# Mutating a minibinder against a CRP-like protein

The binder covers a largely hydrophobic patch of helices and strands, bordered by charged residues, on a CRP-like cAMP-binding protein from *Dinghuibacter silviterrae*. All structures and binding outcomes described here are computational predictions, not measurements.

Target: MSPGLKLLLTEKVVRIELEKGELLLTAGMPCHHVYYIVDGFLRCYFIKNGNEVTAWMKMENDIATAVLSYYGKLPNEYYIQALRGSVLYAISESDLEHACELYPEFYKIRVKLMEFYYCEAYQRIHGLLSMNAADRHSHFKEHWPSLYKIIPQRYIASMLGLARETITRRRKQLR

Starting binder, 79 residues: RRLLFASPERFRLTLRFFFALLFEEDGDGDEDEKRAAFPLFLDFFDDDDEEEFFAFAKAYLDAPPSERRSVVRRFRRRR

The predicted pose of the binder on its target:
């Protein structure tokens, strides 16, 4: 049971290395894999009116995929880019489904992981609906201080739905 | 009763623990390896006792690989 699942997953997972700036996924390419970030830092974005809009950023010990393409089977509009040298473990959708068919207990793990990401996404929606730009910035800094320290201000602005000028002015005021 | 994971840091620790169980060596192969940490991980993960789960995760990750079977046995006796 569990030893067989471990063996199956270690056989099907592929190790991927990315250099800083390298694109793991580009718009137009369907996403058929889920990635665990062993080490590194990834960004997901799409293009709107010539501008990059950051959808998410994830550091080591996190799972990444292009959700609408991978789960929703929608045409992919997203880019996934390494912001520094990164090491990933990749597994295909078909191999994950096969593992769950042979070892149904793996569905329990997948469900709990999905519940976390669903709550995380909903918290972001709640913040966009209930907070102004300054409050979202303060909330992010307080709750993700390690990530806040690493992320360039332009990506913070894009991800929180606020202008870069607002963040810079706020930082100057807090001095 | 509570949300599954209270913080991103605890969630990332959970993933690190899971992948350590998958890809890091436990030591030698014998009957205890057939009953390795992964079944116990599933039991704690399915249970809603976050404190026991994180205690297990930290003890396992902090231990050198040669001592991880002892960690698993200790937490297995607690169910």
């Amino acid at each position: 049971m569990s030893p067989g699942l471990k063996l199956l997953l270690t056989e099907k997972v592929v190790r991927i290395e990315l250099e800083k700036g390298e694109l793991l996924l580009t718009a137009g390419m369907p996403c058929h894999h889920v990635y665990y970030i062993v080490d590194g830092f990834l960004r997901c974005y799409f293009i709107k009116n010539g501008n990059e809009v950051t959808a998410w950023m994830k550091m080591e010990n996190d799972i990444a995929t292009a959700v609408l393409s991978y789960y929703g089977k929608l045409p992919n509009e997203y880019y996934i880019q390494a912001l520094r040298g990164s090491v990933l473990y990749a597994i295909s959708e078909s191999d994950l489904e096969h593992a769950c068919e042979l070892y149904p207990e793996f569905y329990k793990i997948r469900v709990k992981l999905m519940e976390f990401y669903y709550c995380e996404a909903y918290q972001r929606i709640h913040g966009l609906l209930s907070m102004n730009a300054a409050d979202r910035h303060s909330h992010f800094k307080e709750h993700w201080p390690s990530l806040y320290k690493i992320i360039p201000q332009r990506y913070i602005a894009s991800m929180l739905g606020l202008a870069r000028e607002t963040i810079t002015r706020r930082r100057k005021q807090l001095r | 009763r509570r949300l599954l994971f209270a913080s991103p840091e605890r969630f990332r620790l959970t993933l690190r623990f899971f992948f350590a169980l998958l890809f890091e060596e436990d030591g030698d192969g014998d009957e205890d390896e057939k009953r390795a940490a992964f079944p116990l991980f599933l039991d704690f993960f399915d249970d809603d006792d976050e404190e026991e789960f994180f205690a297990f995760a930290k003890a396992y990750l902090d231990a050198p690989p040669s001592e991880r079977r002892s960690v698993v046995r200790r937490f297995r006796r607690r169910r």

Every mutation is in the binder, and each mutant is compared with the baseline, the best design up to that point.

## 1. p.Phe18Leu

Phe18, in the binder's first helix, rests against target Ile109. With leucine here the modelled interface improves, and this mutant becomes the baseline. Leu18 keeps the contact, while binder Phe19, Leu22 and Phe23 gain target Val38, Phe106 and Leu9 respectively, although Phe23 leaves Thr10. The smaller side chain may let neighboring hydrophobic residues settle closer.

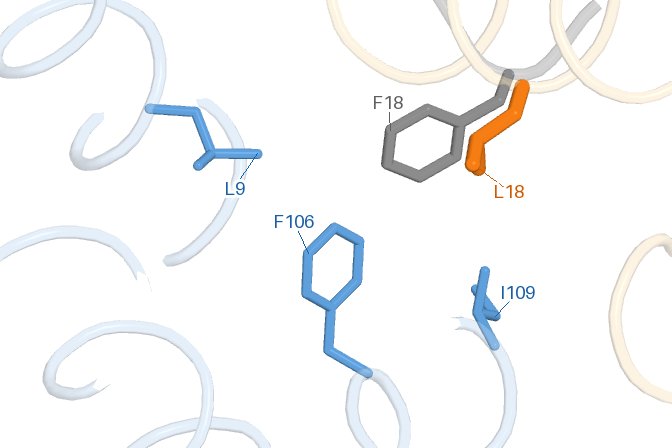
The p.Phe18Leu site near Leu9, Phe106 and Ile109, with the old side chain gray, the new one orange and target residues blue. Only one of the repeated predictions is pictured each time, with dashes for its possible hydrogen bonds; the text counts only contacts that most of the models share.

## 2. p.Pro8Leu

Binder Pro8 lies against target Trp144. The mutation is computed to be unfavorable. Leucine still meets Trp144, but binder Leu22 loses target Phe106, and Phe45 loses its backbone hydrogen bond with target Lys112. Proline's rigidity may help position the first helix.

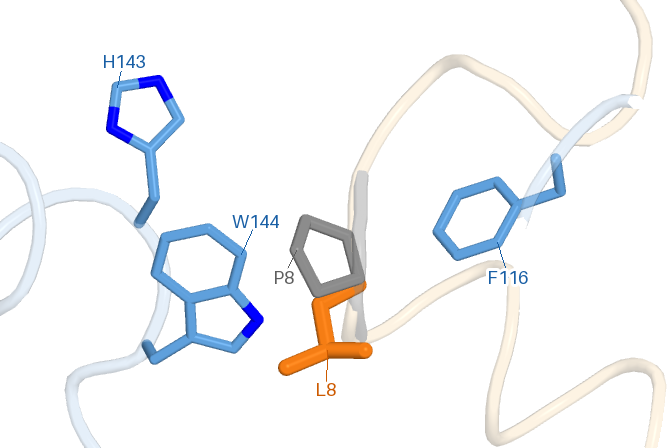
The p.Pro8Leu site with target Phe116, His143 and Trp144.

## 3. p.Phe23Tyr

Binder Phe23 contacts target Leu9, Val13 and Tyr89. Computed binding goes down with tyrosine. The ring loses Leu9, and binder Phe19 parts from target Val38 and Tyr89. The added hydroxyl probably fits poorly in these nonpolar surroundings.

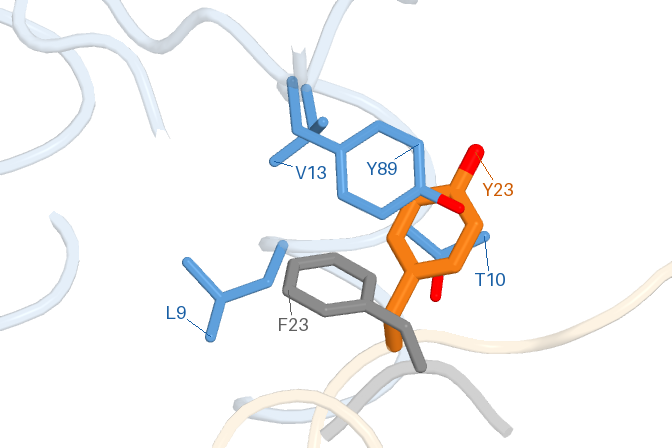
The p.Phe23Tyr site with target Leu9, Thr10, Val13 and Tyr89.

## 4. p.Phe23Met

Methionine now replaces the same ring beside target Leu9, Val13 and Tyr89. The mutant ranks about level with the baseline, which stays. Met23 preserves these contacts, suggesting that nonpolar bulk matters more here than aromaticity.

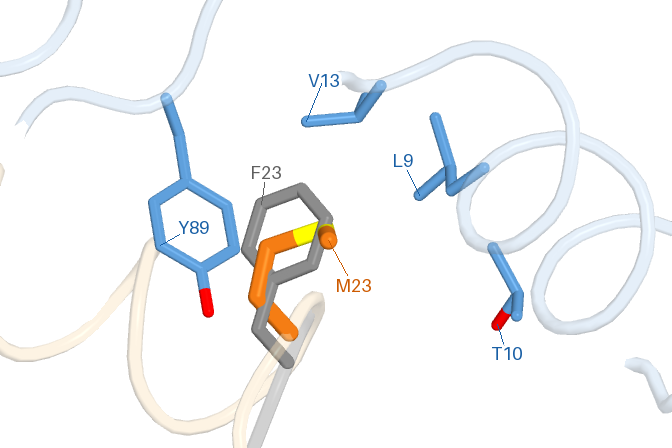
The p.Phe23Met site with target Leu9, Thr10, Val13 and Tyr89.

## 5. p.Phe19Ala, p.Leu22Lys, p.Glu24Asp and p.Phe45Ile

Binder Phe19 touches target Tyr36, Val38 and Tyr89, and Leu22 touches Met1, Leu9 and Phe106. Glu24 grazes target Lys6, while Phe45 meets Ile109 and Lys112. The modelled interface deteriorates severely. The binder can no longer be placed reliably, so its new contacts are unknown. Removing a ring and introducing a charge within a hydrophobic patch are plausible causes, but neither is tested alone.

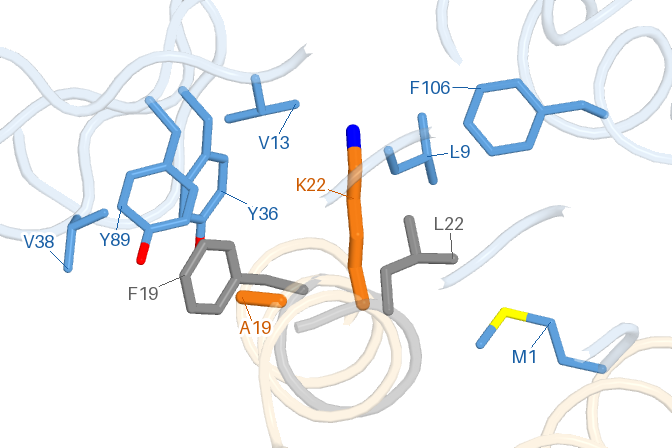
The p.Phe19Ala and p.Leu22Lys sites, overlaid on the baseline's pose, with target Leu9, Tyr36, Val38, Tyr89 and Phe106.

## 6. p.Phe11Leu, p.Leu15Met, p.Phe23Tyr and p.Phe41Leu

Binder Phe11 sits against target Leu113, Phe116 and Tyr117, and Leu15 against Asn61, Asp62, Ile63 and Leu113. Phe23 has the same partners as before, and Phe41 touches target Ile109. This combination ranks lower. Leu11 keeps its contacts, Met15 trades Asn61 and Asp62 for Tyr36, Tyr23 holds only Tyr89, and Leu41 scarcely reaches Ile109. Tyr23 alone is computed to be unfavorable, so the other mutations cannot be judged.

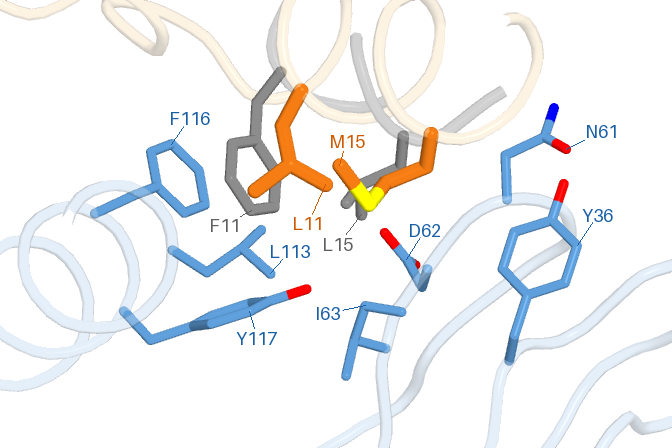
The p.Leu15Met and p.Phe11Leu sites with target Tyr36, Ile63, Leu113, Phe116 and Tyr117.

## 7. p.Pro39Asp and p.Phe45Leu

In the binder's second helix, Pro39 brushes target Met1, and Phe45 contacts Ile109 and Lys112. The modelled interaction gets stronger, and both mutations enter the baseline. Asp39 has no lasting target partner, while Leu45 lies along Lys108 and Lys112. Binder Phe38 gains target Glu105, though Leu18 loses Ile109. Removing a helical proline or fitting leucine against the lysines' hydrocarbon stems could each help.

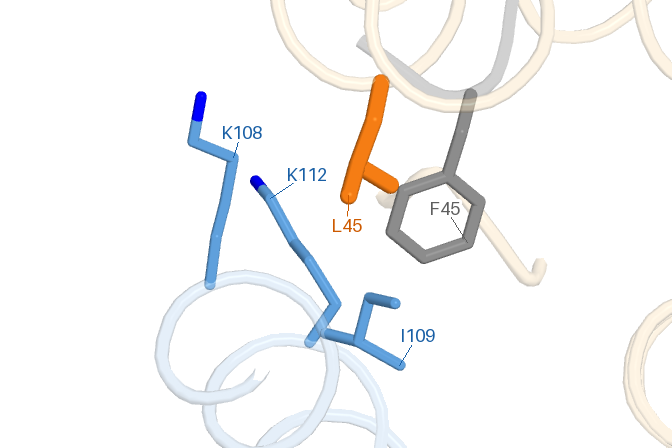
The p.Phe45Leu site with target Lys108, Ile109 and Lys112.

## 8. p.Arg35Lys

Binder Arg35 rests on target Met1. Computed binding is essentially unchanged, and the baseline stands. Lysine makes the same contact, so arginine's guanidinium group seems dispensable.

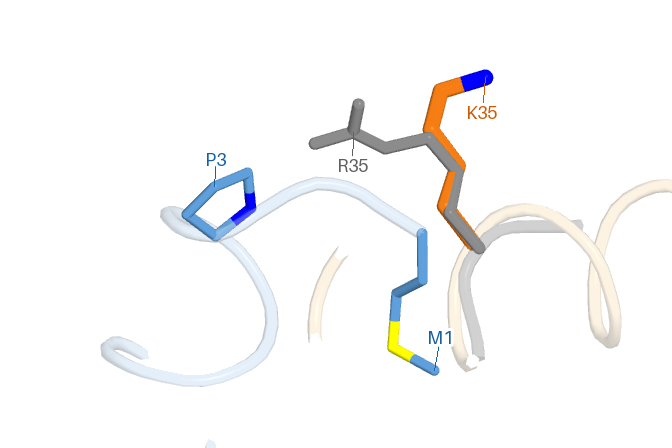
The p.Arg35Lys site with target Met1 and Pro3.

## 9. p.Arg12Trp and p.Glu31Ile

Binder Arg12 contacts target Met59 and Asn61 and hydrogen-bonds to the Glu60 backbone. Glu31 touches target Pro3. The pair is computed to be strongly unfavorable. Trp12 gives up Met59 and Glu60, reaching Leu147 and hydrogen-bonding to Asp62, while Ile31 only skims Met1 and Lys6. A rigid ring may suit this polar edge poorly, though Ile31 could also be responsible.

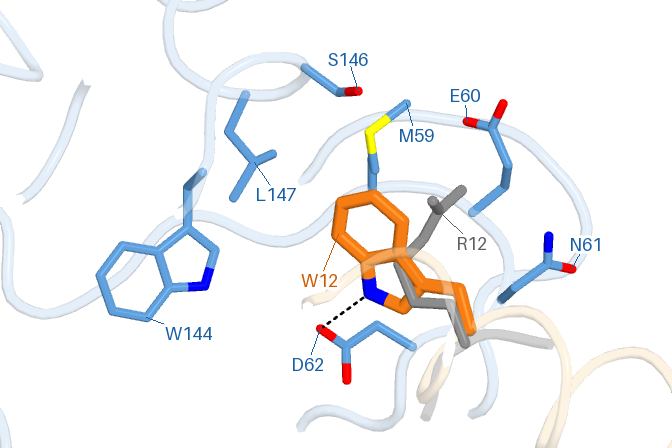
The p.Arg12Trp site with target Met59, Glu60, Asn61, Asp62 and Leu147.

## 10. p.Leu3Met, p.Arg12His, p.Glu31Lys and p.Leu42Lys

Binder Leu3 has no consistent target contact, Arg12 and Glu31 sit as before, and Leu42 meets target Glu105 and Ile109. Computed binding goes down sharply. Met3 grazes target Cys119, His12 touches only Asp62, and both new lysines lose hold of the target. Positive charge near the target's own lysines may add to the cost of the lost contacts.

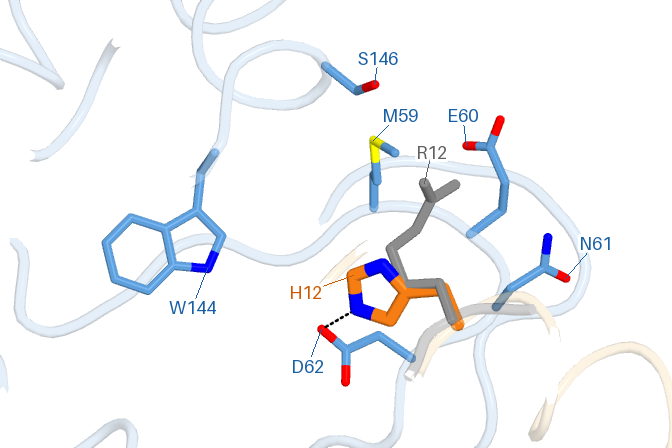
The p.Arg12His site with target Met59, Glu60, Asn61 and Asp62.

## 11. p.Phe11Gln and p.Arg35Phe

Binder Phe11 spans target Leu113, Phe116 and Tyr117, while Arg35 touches Met1. The modelled interaction gets weaker. Gln11 retains only Phe116, whereas Phe35 adds Pro3 and a backbone hydrogen bond with Met1. Lost hydrophobic contact at position 11 may outweigh those gains.

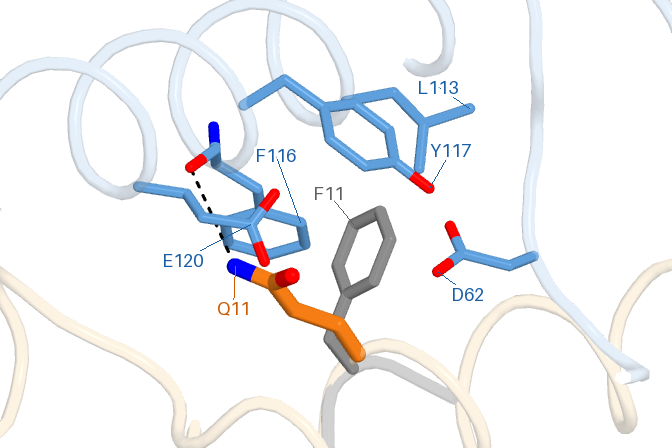
The p.Phe11Gln site with target Leu113, Phe116 and Tyr117.

## 12. p.Arg12Gln

Binder Arg12, beside target Met59, Glu60 and Asn61, is now mutated alone. The ranking hardly moves, and arginine stays. Gln12 preserves the Asn61 contact and the hydrogen bond to the Glu60 backbone, exchanging Met59 for Trp144. A flexible hydrogen-bond donor appears sufficient, even without a charge.

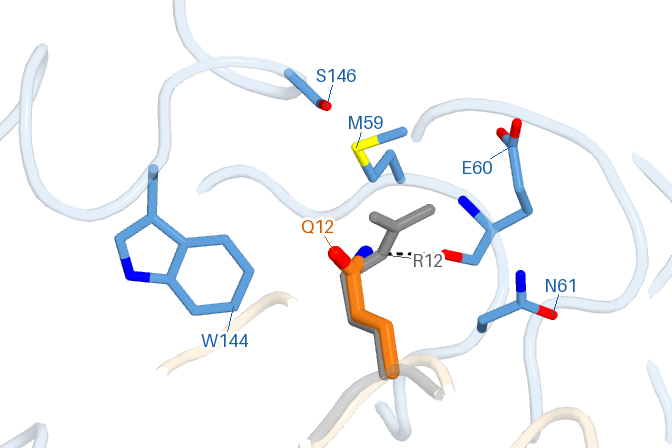
The p.Arg12Gln site with target Met59, Glu60, Asn61 and Trp144.

## 13. p.Leu15Arg, p.Arg35Glu, p.Phe41Thr and p.Lys58Arg

Binder Leu15 contacts target Asn61, Asp62, Ile63 and Leu113. Arg35 meets target Met1, Phe41 meets Ile109, and Lys58 has no regular partner. This mutant ranks far lower. Arg15 forms a salt bridge with Asp62 and a hydrogen bond to the Asn61 backbone, but loses Ile63 and Leu113. Glu35 adds Pro3, Thr41 hardly reaches Ile109, and Arg58 remains unengaged. Fitting a long, charged side chain at position 15 may cost more than its new bonds repay.

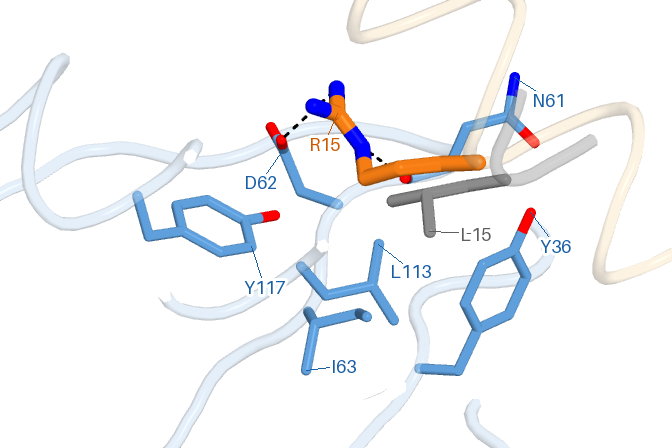
The p.Leu15Arg site with target Asn61, Asp62, Ile63, Leu113 and Tyr117.

## 14. p.Glu9Met and p.Asp30Asn

Binder Glu9 hydrogen-bonds to target Ser146, and Asp30 lightly touches Lys6. The modelled interface deteriorates. Neither replacement holds a target contact, and binder Lys34 comes close to target Lys6. Repulsion there may contribute. The lost hydrogen bond is a weaker explanation, since it also disappears in mutant 12 without evident cost.

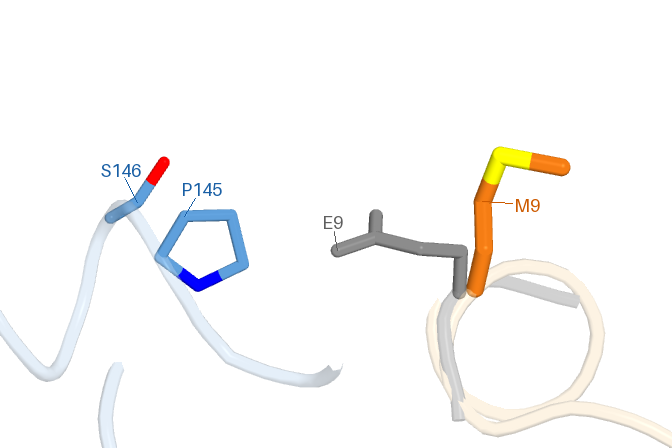
The p.Glu9Met site with target Pro145 and Ser146.

## 15. p.Phe11Ile, p.Leu15Asn, p.Arg35Glu and p.Phe41Thr

Binder Phe11 and Leu15 share target Leu113, with Phe11 extending to Phe116 and Tyr117, and Leu15 to Asn61, Asp62 and Ile63. Arg35 touches target Met1, and Phe41 touches Ile109. Computed binding goes up, and all four mutations are kept.

Ile11 contacts Phe116, Tyr117 and Glu120. Asn15 nestles against Tyr36 and Ile63, hydrogen-bonding to Tyr117 and the Asn61 backbone. Glu35 moves to Pro3, and Thr41 only brushes Ile109. Because mutant 13 also carries Glu35 and Thr41, the contrast points toward positions 11 and 15. A compact amide may satisfy polar groups where arginine is too bulky, although its contribution is not isolated.

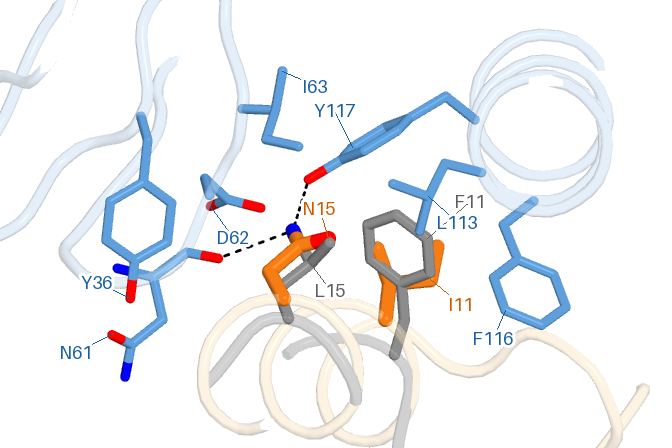
The p.Leu15Asn and p.Phe11Ile sites with target Tyr36, Asn61, Ile63, Phe116 and Tyr117.

## The resulting binder

Mutant 15 is the best design overall, ranking far above the start with a confidently predicted interface. It carries p.Phe11Ile, p.Leu15Asn, p.Phe18Leu, p.Arg35Glu, p.Pro39Asp, p.Phe41Thr and p.Phe45Leu.

Final binder: RRLLFASPERIRLTNRFLFALLFEEDGDGDEDEKEAAFDLTLDFLDDDDEEEFFAFAKAYLDAPPSERRSVVRRFRRRR

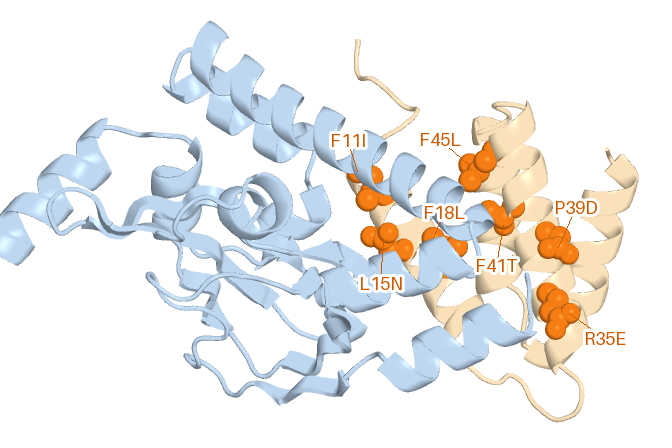
The final complex, with the target pale blue, the binder pale orange and side chains that differ from the start as orange spheres.

## What this target wants

The predictions favor a hydrophobic face on the binder's first helix: Ile11 against target Phe116 and Tyr117, Leu18 against Ile109 and Leu113, and Phe19, Leu22 and phenylalanine or methionine at 23 over the patch formed by Leu9, Val13, Tyr36, Val38 and Tyr89. Proline is preferred to leucine at binder position 8.

Near target Glu60 and Asn61, the models favor hydrogen-bond donors: arginine or glutamine at binder position 12 and, in the best combination, asparagine at 15. Binder Leu42 and Leu45 lie along the target helix bearing Lys108 and Lys112, whose charges pair with binder Asp46 and Glu50.

The predictions argue against tyrosine at binder position 23. Less certainly, since these mutations come in groups, they disfavor glutamine at 11, rings at 12, arginine at 15, alanine at 19 and lysine at 22 or 42.